Interviewer: The target is a bacterial DUF2249 domain-containing protein: MNLLPQNAQEIEVVGATVPFYKYEENGVTFIQFDSSKAGHPEPMINAMSGLQTIQGDEKLIMLNSKPPMGLFPKIENEFDFEHEEIKPGLTRVVFSKKGQNTTDTNFNDTTCGGGSCSN

The starting antibody Fv, numbered sequentially along its heavy (H:) and light (L:) chains, is: VH: QVQLQESGPGLVKPSETLSLTCTVSGYSIKGGYFWGWIRQPPGKGLEWIGSIFYLVYTSYNPSLKTRVTISVDTSKNQFSLKLSSVTAADTAVYYCARLVRVRRAGSPYTYSAFDIWGQGTMVTVSS VL: QSALTQPPSASGSPGQSVTISCTGTSSDVEYLYRRSWYQQHPGKAPKLMIYEVSKRPSGVPDRFSGSKSGNTASLTVSGLQAEDEADYYCSSGADPYTYVFGGGTKLTVL

Computed backbone of the complex, before any changes:
């Protein structure tokens, strides 16, 4: 089953162990990866790597074999998330940044901001 | 530029816990890298102790696993090593290092290396 | 625990080539492709010289090269210079997230 638009382009994401793709729909930029065939800890490594990459109103889409319930408590202060089982054995999770609609911090950037690193 | 610097006591008594901190500047410790500890007894080779990926996964050398804990303090952009029940055999220079993991297009494998190292700190275990 | 075997020493005269071997205990594709090489001068931290078997980081001279054959990785230093006198370590993954170093090779420039 093809779950990516034809215009999706593969991008490099620091920490990724599966392919990541970037595309735009209705003015919203999506970054998407599929860890549904990977075992622990790969789904969570890729999710965290993707979450560090999204900026502003960008959304991260994770395709996984099950909801990553262990991840949600770790990130809920910074990110909103929704998930649904789209077919048996396949869950789609959509992440977005909370309340911060600017392109402030990129975790893949080498900038640490004034000698203090937070986040 | 990314820099790593080890800190902690240079002298630890036998049976106590060795505790070291690595301060990372120029990059967020929450980023997509593993952060590792490596040691080198005087005149001997390098030994990987363990590595941590923020919030997700920690891996330890099987020979040290029962005595080692690695943790992260995001408020200070630091990661730390605790090695319990030390003996003279734990006397070494301790290094922190960044572990780069790279996935190449068209490859099913992730390749990795320790690309940035701290300067090292000598820890002596002695009465 | 996996082991990486290196010769304890190697030597060459200025301008010559020296090859240092690093042999694992089994031929695992993932294991072989994770090999890195580090140079360490006395009293200094190790420096990454080769990763992904044969890749060089920015700033490492092209006279340093890496290769593999079966479960043996090799570091070749061509055009040997006095500053190449150092200890050299290979490393590899043993399991997906565990790592080992070879015992090290002391390279002497004659």
């Amino acid at each position: 089953m093809n779950l990516l638009p034809q215009n999706a382009q593969e991008i490099e994401v620091v920490g990724a162990t599966v392919p990541f793709y970037k595309y735009e729909e209705n003015g919203v930029t999506f970054i998407q990866f599929d860890s549904s065939k990977a075992g622990h800890p790969e789904p969570m490594i890729n999710a965290m790597s993707g979450l560090q990459t999204i900026q502003g109103d960008e959304k991260l889409i994770m395709l996984n074999s099950k909801p990553p319930m262990g991840l949600f408590p770790k990130i809920e202060n910074e990110f909103d998330f929704e998930h649904e089982e789209i077919k048996p054995g396949l869950t789609r999770v959509v992440f977005s940044k909370k309340g911060q609609n600017t392109t402030d911090t990129n975790f893949n950037d080498t900038t640490c901001g004034g000698g203090s690193c937070s986040n | 530029q990314v820099q790593l610097q080890e800190s902690g006591p240079g002298l630890v008594k036998p049976s106590e816990t060795l505790s070291l901190t690595c301060t990372v500047s120029g990059y967020s410790i929450k980023g997509g890298y593993f952060w590792g500890w490596i040691r080198q007894p005087p005149g001997k080779g390098l030994e990987w102790i363990g590595s941590i990926f923020y919030l997700v996964y920690t891996s330890y050398n099987p020979s040290l696993k029962t005595r080692v804990t690695i943790s992260v303090d995001t408020s200070k952009n630091q990661f730390s090593l605790k090695l319990s029940s030390v003996t003279a055999a734990d006397t070494a220079v301790y290094y922190c290092a960044r572990l780069v993991r790279v996935r190449r297009a068209g490859s099913p494998y992730t390749y990795s290396a320790f690309d940035i190292w701290g300067q090292g700190t000598m820890v002596t275990v002695s009465s | 625990q996996s082991a990486l075997t290196q010769p304890p020493s190697a030597s060459g005269s200025p301008g010559q080539s020296v090859t240092i071997s690093c042999t694992g205990t089994s031929s695992d594709v993932e294991y072989l492709y994770r090999r890195s090489w580090y140079q360490q001068h006395p009293g200094k931290a190790p420096k990454l010289m080769i990763y992904e078997v044969s890749k060089r980081p920015s700033g490492v001279p092209d006279r340093f090269s890496g290769s593999k054959s079966g479960n043996t990785a090799s570091l070749t230093v061509s055009g040997l210079q006095a500053e190449d006198e150092a200890d050299y370590y290979c490393s590899s993954g043993a399991d997906p997230y565990t790592y080992v170093f070879g015992g090290g090779t002391k390279l002497t420039v004659l």

Designer: Every structure and outcome here is computed, not measured.

Interviewer: The first trial changes H:glycine 32 to isoleucine, H:arginine 103 to phenylalanine and L:tyrosine 97 to tryptophan. H:Gly32 grazes the target's Val14, H:Arg103 salt-bridges Glu10, and L:Tyr97 contacts Pro41, Glu42 and Ile45. Is this stickier?

Designer: No, far less sticky in the prediction, with no reliable pose. Added bulk or lost polar bonds could be responsible.

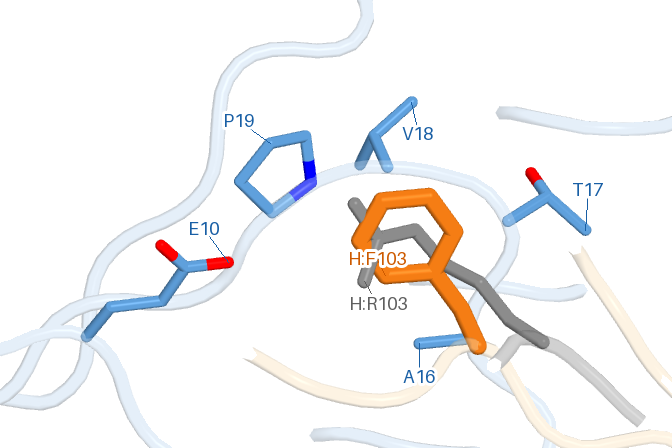
H:Arginine 103 to phenylalanine near Glu10 and Thr17, with old side chains gray, new ones orange and target residues blue. Dashes in these pictures mark polar contacts in a single prediction; the text follows the consensus of the predictions, so the two can differ.

Interviewer: Next come H:lysine 30 to glutamine, H:phenylalanine 53 to tryptophan and L:tyrosine 97 to leucine. H:Lys30 brushes Gln52 and Glu78; H:Phe53 rests on Ile45 and Met48. What follows?

Designer: Predicted binding becomes much weaker, and placement is uncertain. Tryptophan may crowd that hydrophobic helical surface.

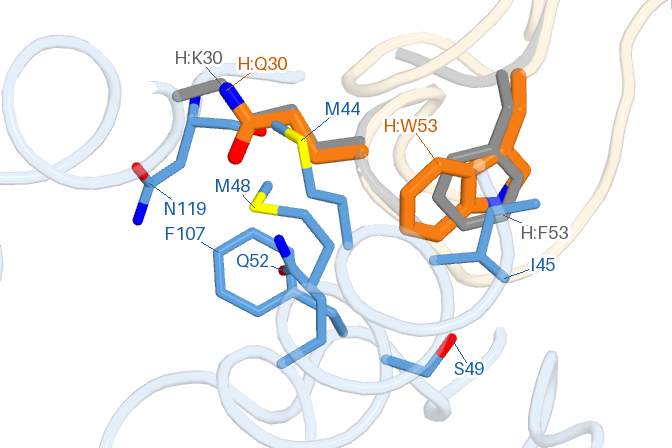
H:Phenylalanine 53 to tryptophan and H:lysine 30 to glutamine, overlaid near Ile45, Met48 and Gln52.

Interviewer: Take H:tyrosine 27 to serine, H:tyrosine 33 to phenylalanine and H:threonine 110 to arginine. H:Tyr27 lacks steady contact, H:Tyr33 meets Val14, and H:Thr110 skims Thr17. True or false: binding suffers.

Designer: False; modelled binding is about the same, and the parent sequence stays. H:Phe33 still meets Val14, so the hydroxyl seems dispensable.

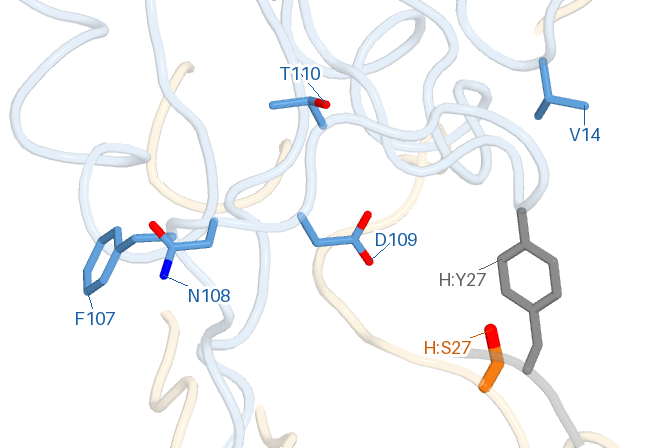
H:Tyrosine 27 to serine, with the target's Val14 and Phe107.

Interviewer: What about H:valine 56 to isoleucine, H:arginine 101 to leucine and H:tyrosine 109 to proline? H:Val56 touches Met44 and Ile45, H:Arg101 grazes Gly15 and Thr17, and H:Tyr109 has no steady partner.

Designer: They are expected to enhance binding, and all enter the parent sequence. The pose shifts: H:Ile56 touches Met44, while in CDR-H3, H:Leu101 meets Gly15 and H:Pro109 meets Thr17. Closer nonpolar packing on that target loop may outweigh L:Tyr97 losing its hydrogen bond to Glu42.

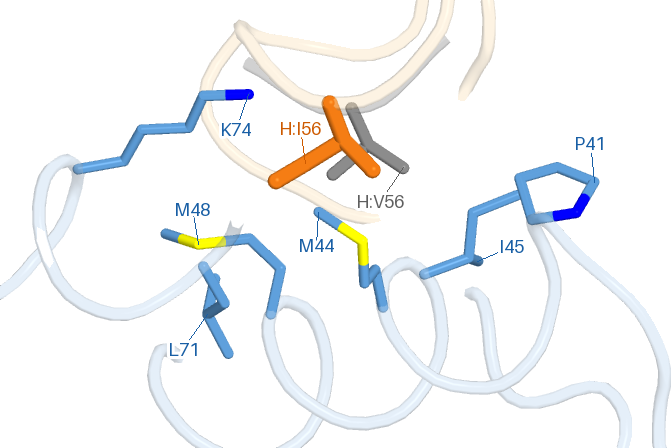
H:Valine 56 to isoleucine near Met44 and Ile45.

Interviewer: Now H:glycine 32 to proline, H:isoleucine 56 to valine and H:proline 109 to tyrosine, the last two giving up those new residues. Is binding tighter?

Designer: No, predicted binding is essentially unchanged, so nothing is kept. In a shifted pose, H:Pro32 contacts Val14, Ser49 and Gln52, but H:Lys30 loses a salt bridge to Glu78. Gains and losses may cancel.

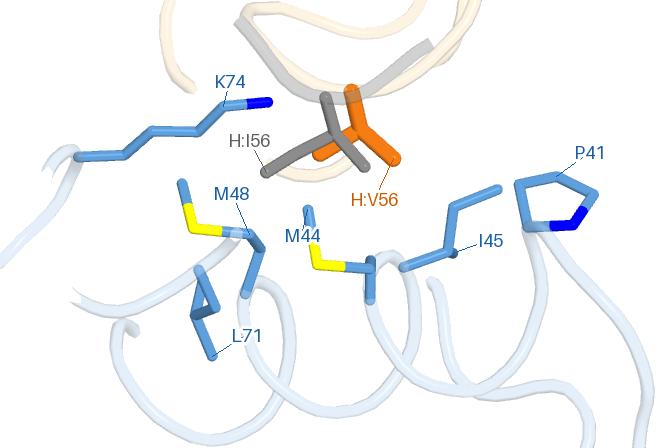
H:Isoleucine 56 to valine near Met44, Ile45 and Met48.

Interviewer: Consider H:tyrosine 33 to asparagine, H:phenylalanine 34 to valine and H:tyrosine 54 to aspartate. These rings cover Val14, Ile45 and Met48, respectively. Any stickier?

Designer: No, much less sticky by prediction, without a dependable pose. Removing three rings probably strips too much hydrophobic contact.

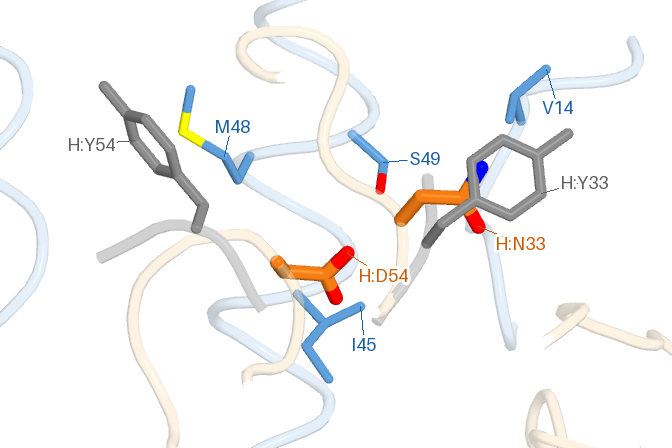
H:Tyrosine 54 to aspartate and H:tyrosine 33 to asparagine, overlaid near Val14 and Met48.

Interviewer: Then H:leucine 55 to glutamate, H:arginine 103 to alanine and L:tyrosine 31 to aspartate. H:Leu55 lies against Lys74, bonding through its own backbone; H:Arg103 now hydrogen-bonds the backbone of Val13 and Ala16; L:Tyr31 has no steady contact. What is the consequence?

Designer: Computed binding becomes stronger, and all three carry forward. H:Glu55 keeps both Lys74 contacts, and H:Ala103 settles against Thr17. Negative charge may suit the nearby lysine, although no salt bridge appears.

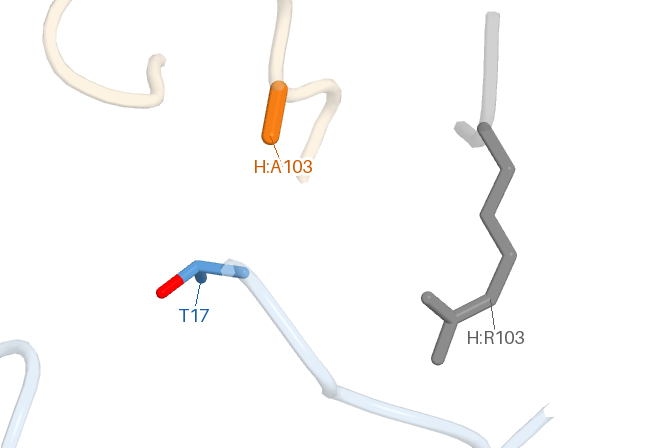
H:Arginine 103 to alanine, overlaid beside Thr17.

Interviewer: Try H:lysine 30 to serine, H:glycine 31 to asparagine and H:glutamate 55 to arginine. H:Lys30 pairs with Glu78, H:Gly31 brushes Gln52, and H:Glu55 contacts Lys74. True or false: binding worsens.

Designer: True, predicted binding is far poorer, and no convincing pose emerges. Serine cannot make that salt bridge, and arginine may repel Lys74.

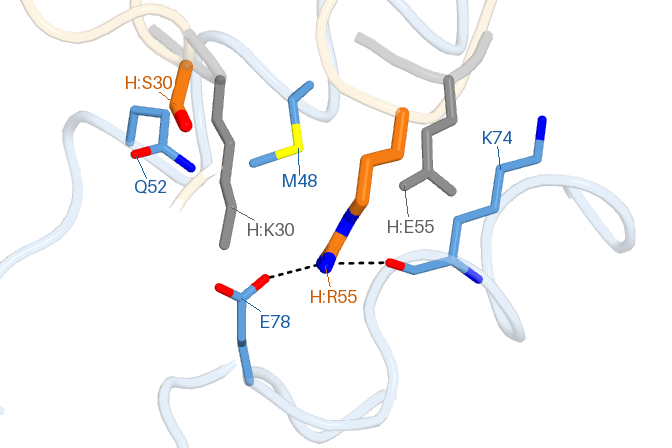
H:Lysine 30 to serine and H:glutamate 55 to arginine near Lys74 and Glu78.

Interviewer: In CDR-H3, H:alanine 105 to threonine, H:serine 107 to glutamate and H:tyrosine 111 to phenylalanine replace residues without steady target contact. The expected effect?

Designer: Enhanced binding is expected, and they join the parent sequence. None gains a steady contact, but H:Leu101 now reaches Thr17 and Ile45, perhaps because the loop sits differently.

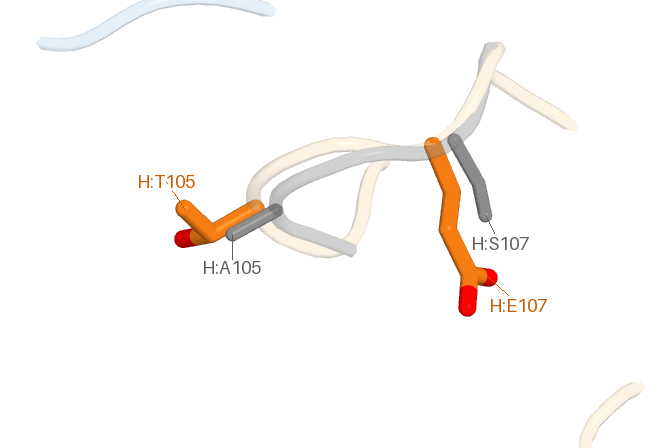
H:Alanine 105 to threonine and H:serine 107 to glutamate, with no target residue close enough to draw.

Interviewer: Do H:glycine 31 to alanine, H:phenylalanine 34 to valine and H:glutamate 55 to valine tighten binding? The originals skim Gln52, cover Ile45 and contact Lys74, respectively.

Designer: No; modelled binding is much weaker, with no trustworthy pose. Both variants carrying H:Val34 fare this way, suggesting that Ile45 needs the larger ring.

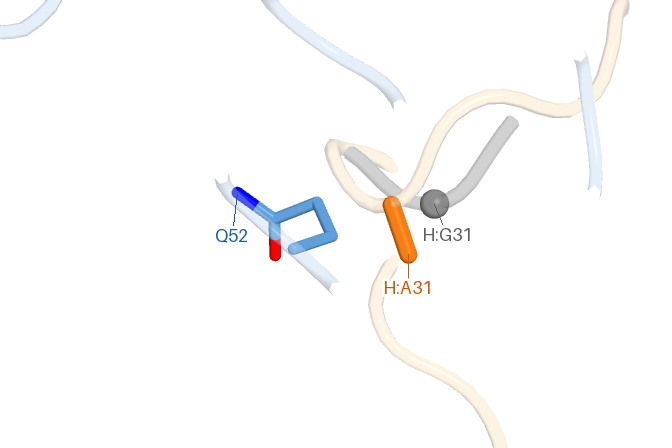
H:Glycine 31 to alanine, overlaid beside Gln52.

Interviewer: Next, H:glycine 32 to proline, H:serine 112 to aspartate and L:tyrosine 97 to phenylalanine. H:Gly32 grazes Val14 and Ser49, H:Ser112 lacks steady contact, and L:Tyr97 rests on Pro41. Stickier?

Designer: No, predicted to be far less sticky. H:Pro32 meets Val14 and Ser49, and L:Phe97 keeps Pro41, but H:Lys30 leaves Gln52 and H:Leu101 leaves Thr17. Proline was tolerated earlier, so the other edits or the changed background may matter.

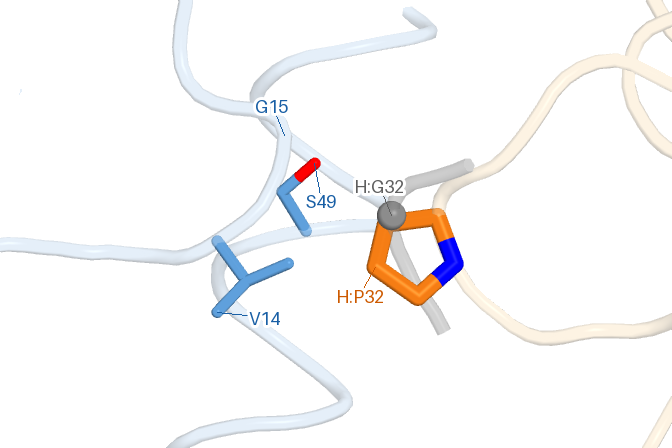
H:Glycine 32 to proline near Val14, Gly15 and Ser49.

Interviewer: What follows from H:serine 28 to methionine, H:tyrosine 33 to histidine and H:tyrosine 54 to proline? H:Ser28 brushes Gln52, H:Tyr33 covers Val14, and H:Tyr54 touches Met48 and hydrogen-bonds Lys74's backbone.

Designer: Little change in computed binding; the parent sequence stands. H:His33 keeps Val14. H:Pro54 loses contact, but H:Ile56 reaches Lys74, possibly compensating.

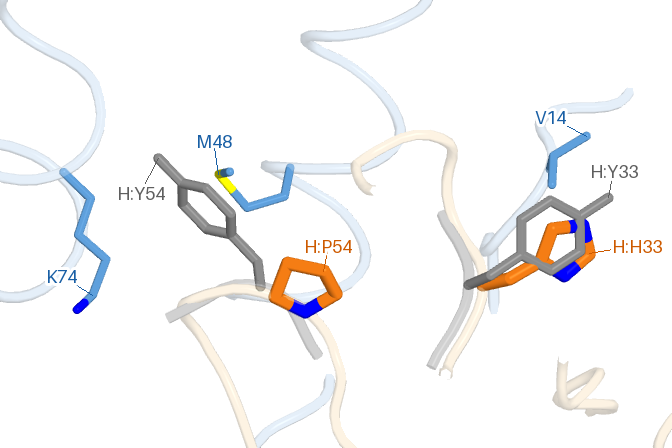
H:Tyrosine 33 to histidine and H:tyrosine 54 to proline near Val14, Met48 and Lys74.

Interviewer: Take H:glycine 31 to alanine, H:tyrosine 33 to tryptophan and H:tyrosine 54 to phenylalanine, at residues facing Gln52, Val14 and Met48. True or false: binding declines.

Designer: True, sharply, in the prediction. Both rings keep their packing, but H:Leu101 loses Thr17 and Ile45. The Lys74 hydrogen bond goes too, though proline tolerated that loss, so extra bulk in CDR-H1 seems likelier.

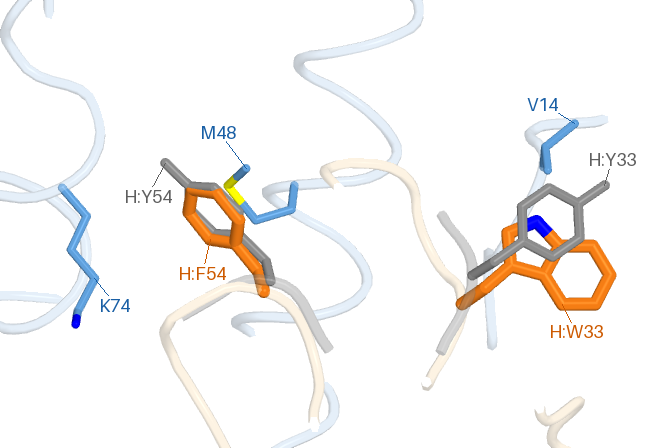
H:Tyrosine 54 to phenylalanine and H:tyrosine 33 to tryptophan near Val14, Met48 and Lys74.

Interviewer: What should I expect from H:glycine 32 to histidine, H:tyrosine 57 to phenylalanine and H:proline 109 to leucine? H:Gly32 skims Val14, H:Tyr57 lies on His40 and Pro41, and H:Pro109 on Thr17 and Glu42.

Designer: Expect greatly diminished binding. H:Phe57 and H:Leu109 retain those partners, and H:His32 hydrogen-bonds Ser49 and Val14's backbone. Yet H:Tyr33 loses Val14, H:Lys30 loses Gln52 and H:Leu101 loses Thr17, so histidine may displace its neighbours.

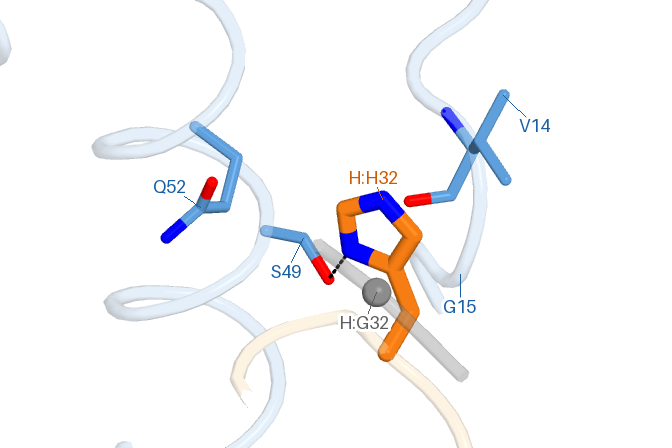
H:Glycine 32 to histidine among Val14, Gly15, Ser49 and Gln52.

Interviewer: Is binding tighter with H:glycine 31 to aspartate, H:tyrosine 57 to aspartate and L:tyrosine 97 to phenylalanine? The glycine grazes Gln52, and both tyrosines touch Pro41.

Designer: No; predicted binding is far weaker, and the pose is unresolved. Aspartate probably cannot replace a ring against His40 and Pro41.

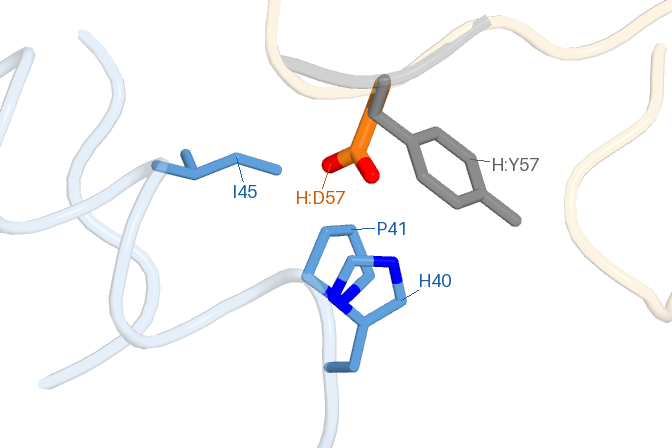
H:Tyrosine 57 to aspartate, overlaid near His40, Pro41 and Ile45.

Interviewer: Which design comes out best?

Designer: The one combining the fourth, seventh and ninth trials, with a confidently modelled interface and far better predicted binding than the start: VH: QVQLQESGPGLVKPSETLSLTCTVSGYSIKGGYFWGWIRQPPGKGLEWIGSIFYEIYTSYNPSLKTRVTISVDTSKNQFSLKLSSVTAADTAVYYCARLVLVARTGEPPTFSAFDIWGQGTMVTVSS VL: QSALTQPPSASGSPGQSVTISCTGTSSDVEDLYRRSWYQQHPGKAPKLMIYEVSKRPSGVPDRFSGSKSGNTASLTVSGLQAEDEADYYCSSGADPYTYVFGGGTKLTVL

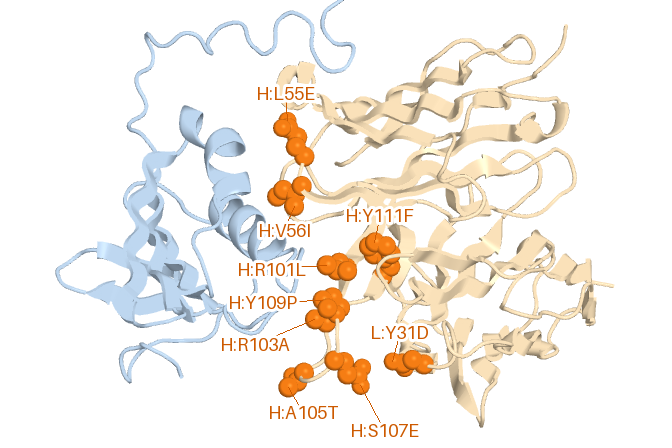
The final complex, with the target pale blue, the binder pale orange and changed side chains as orange spheres.

Interviewer: What does this target want from a binder?

Designer: The predictions favor hydrophobic cover on helical Met44, Ile45 and Met48, from H:Phe34, H:Phe53 and H:Ile56, plus tyrosines at H:57 and L:97 against Pro41. Val14 accepts a single ring at H:33, while Thr17 suits nonpolar H:Leu101, H:Ala103 and H:Pro109. At the edge, they favor H:Lys30 by Glu78 and H:Glu55 by Lys74.

They discourage bulk at H:32, shrinking H:Phe34, positive charge at H:55, and replacing H:Gly31 or L:Tyr97. Because edits always came in groups, each single-position preference remains an inference.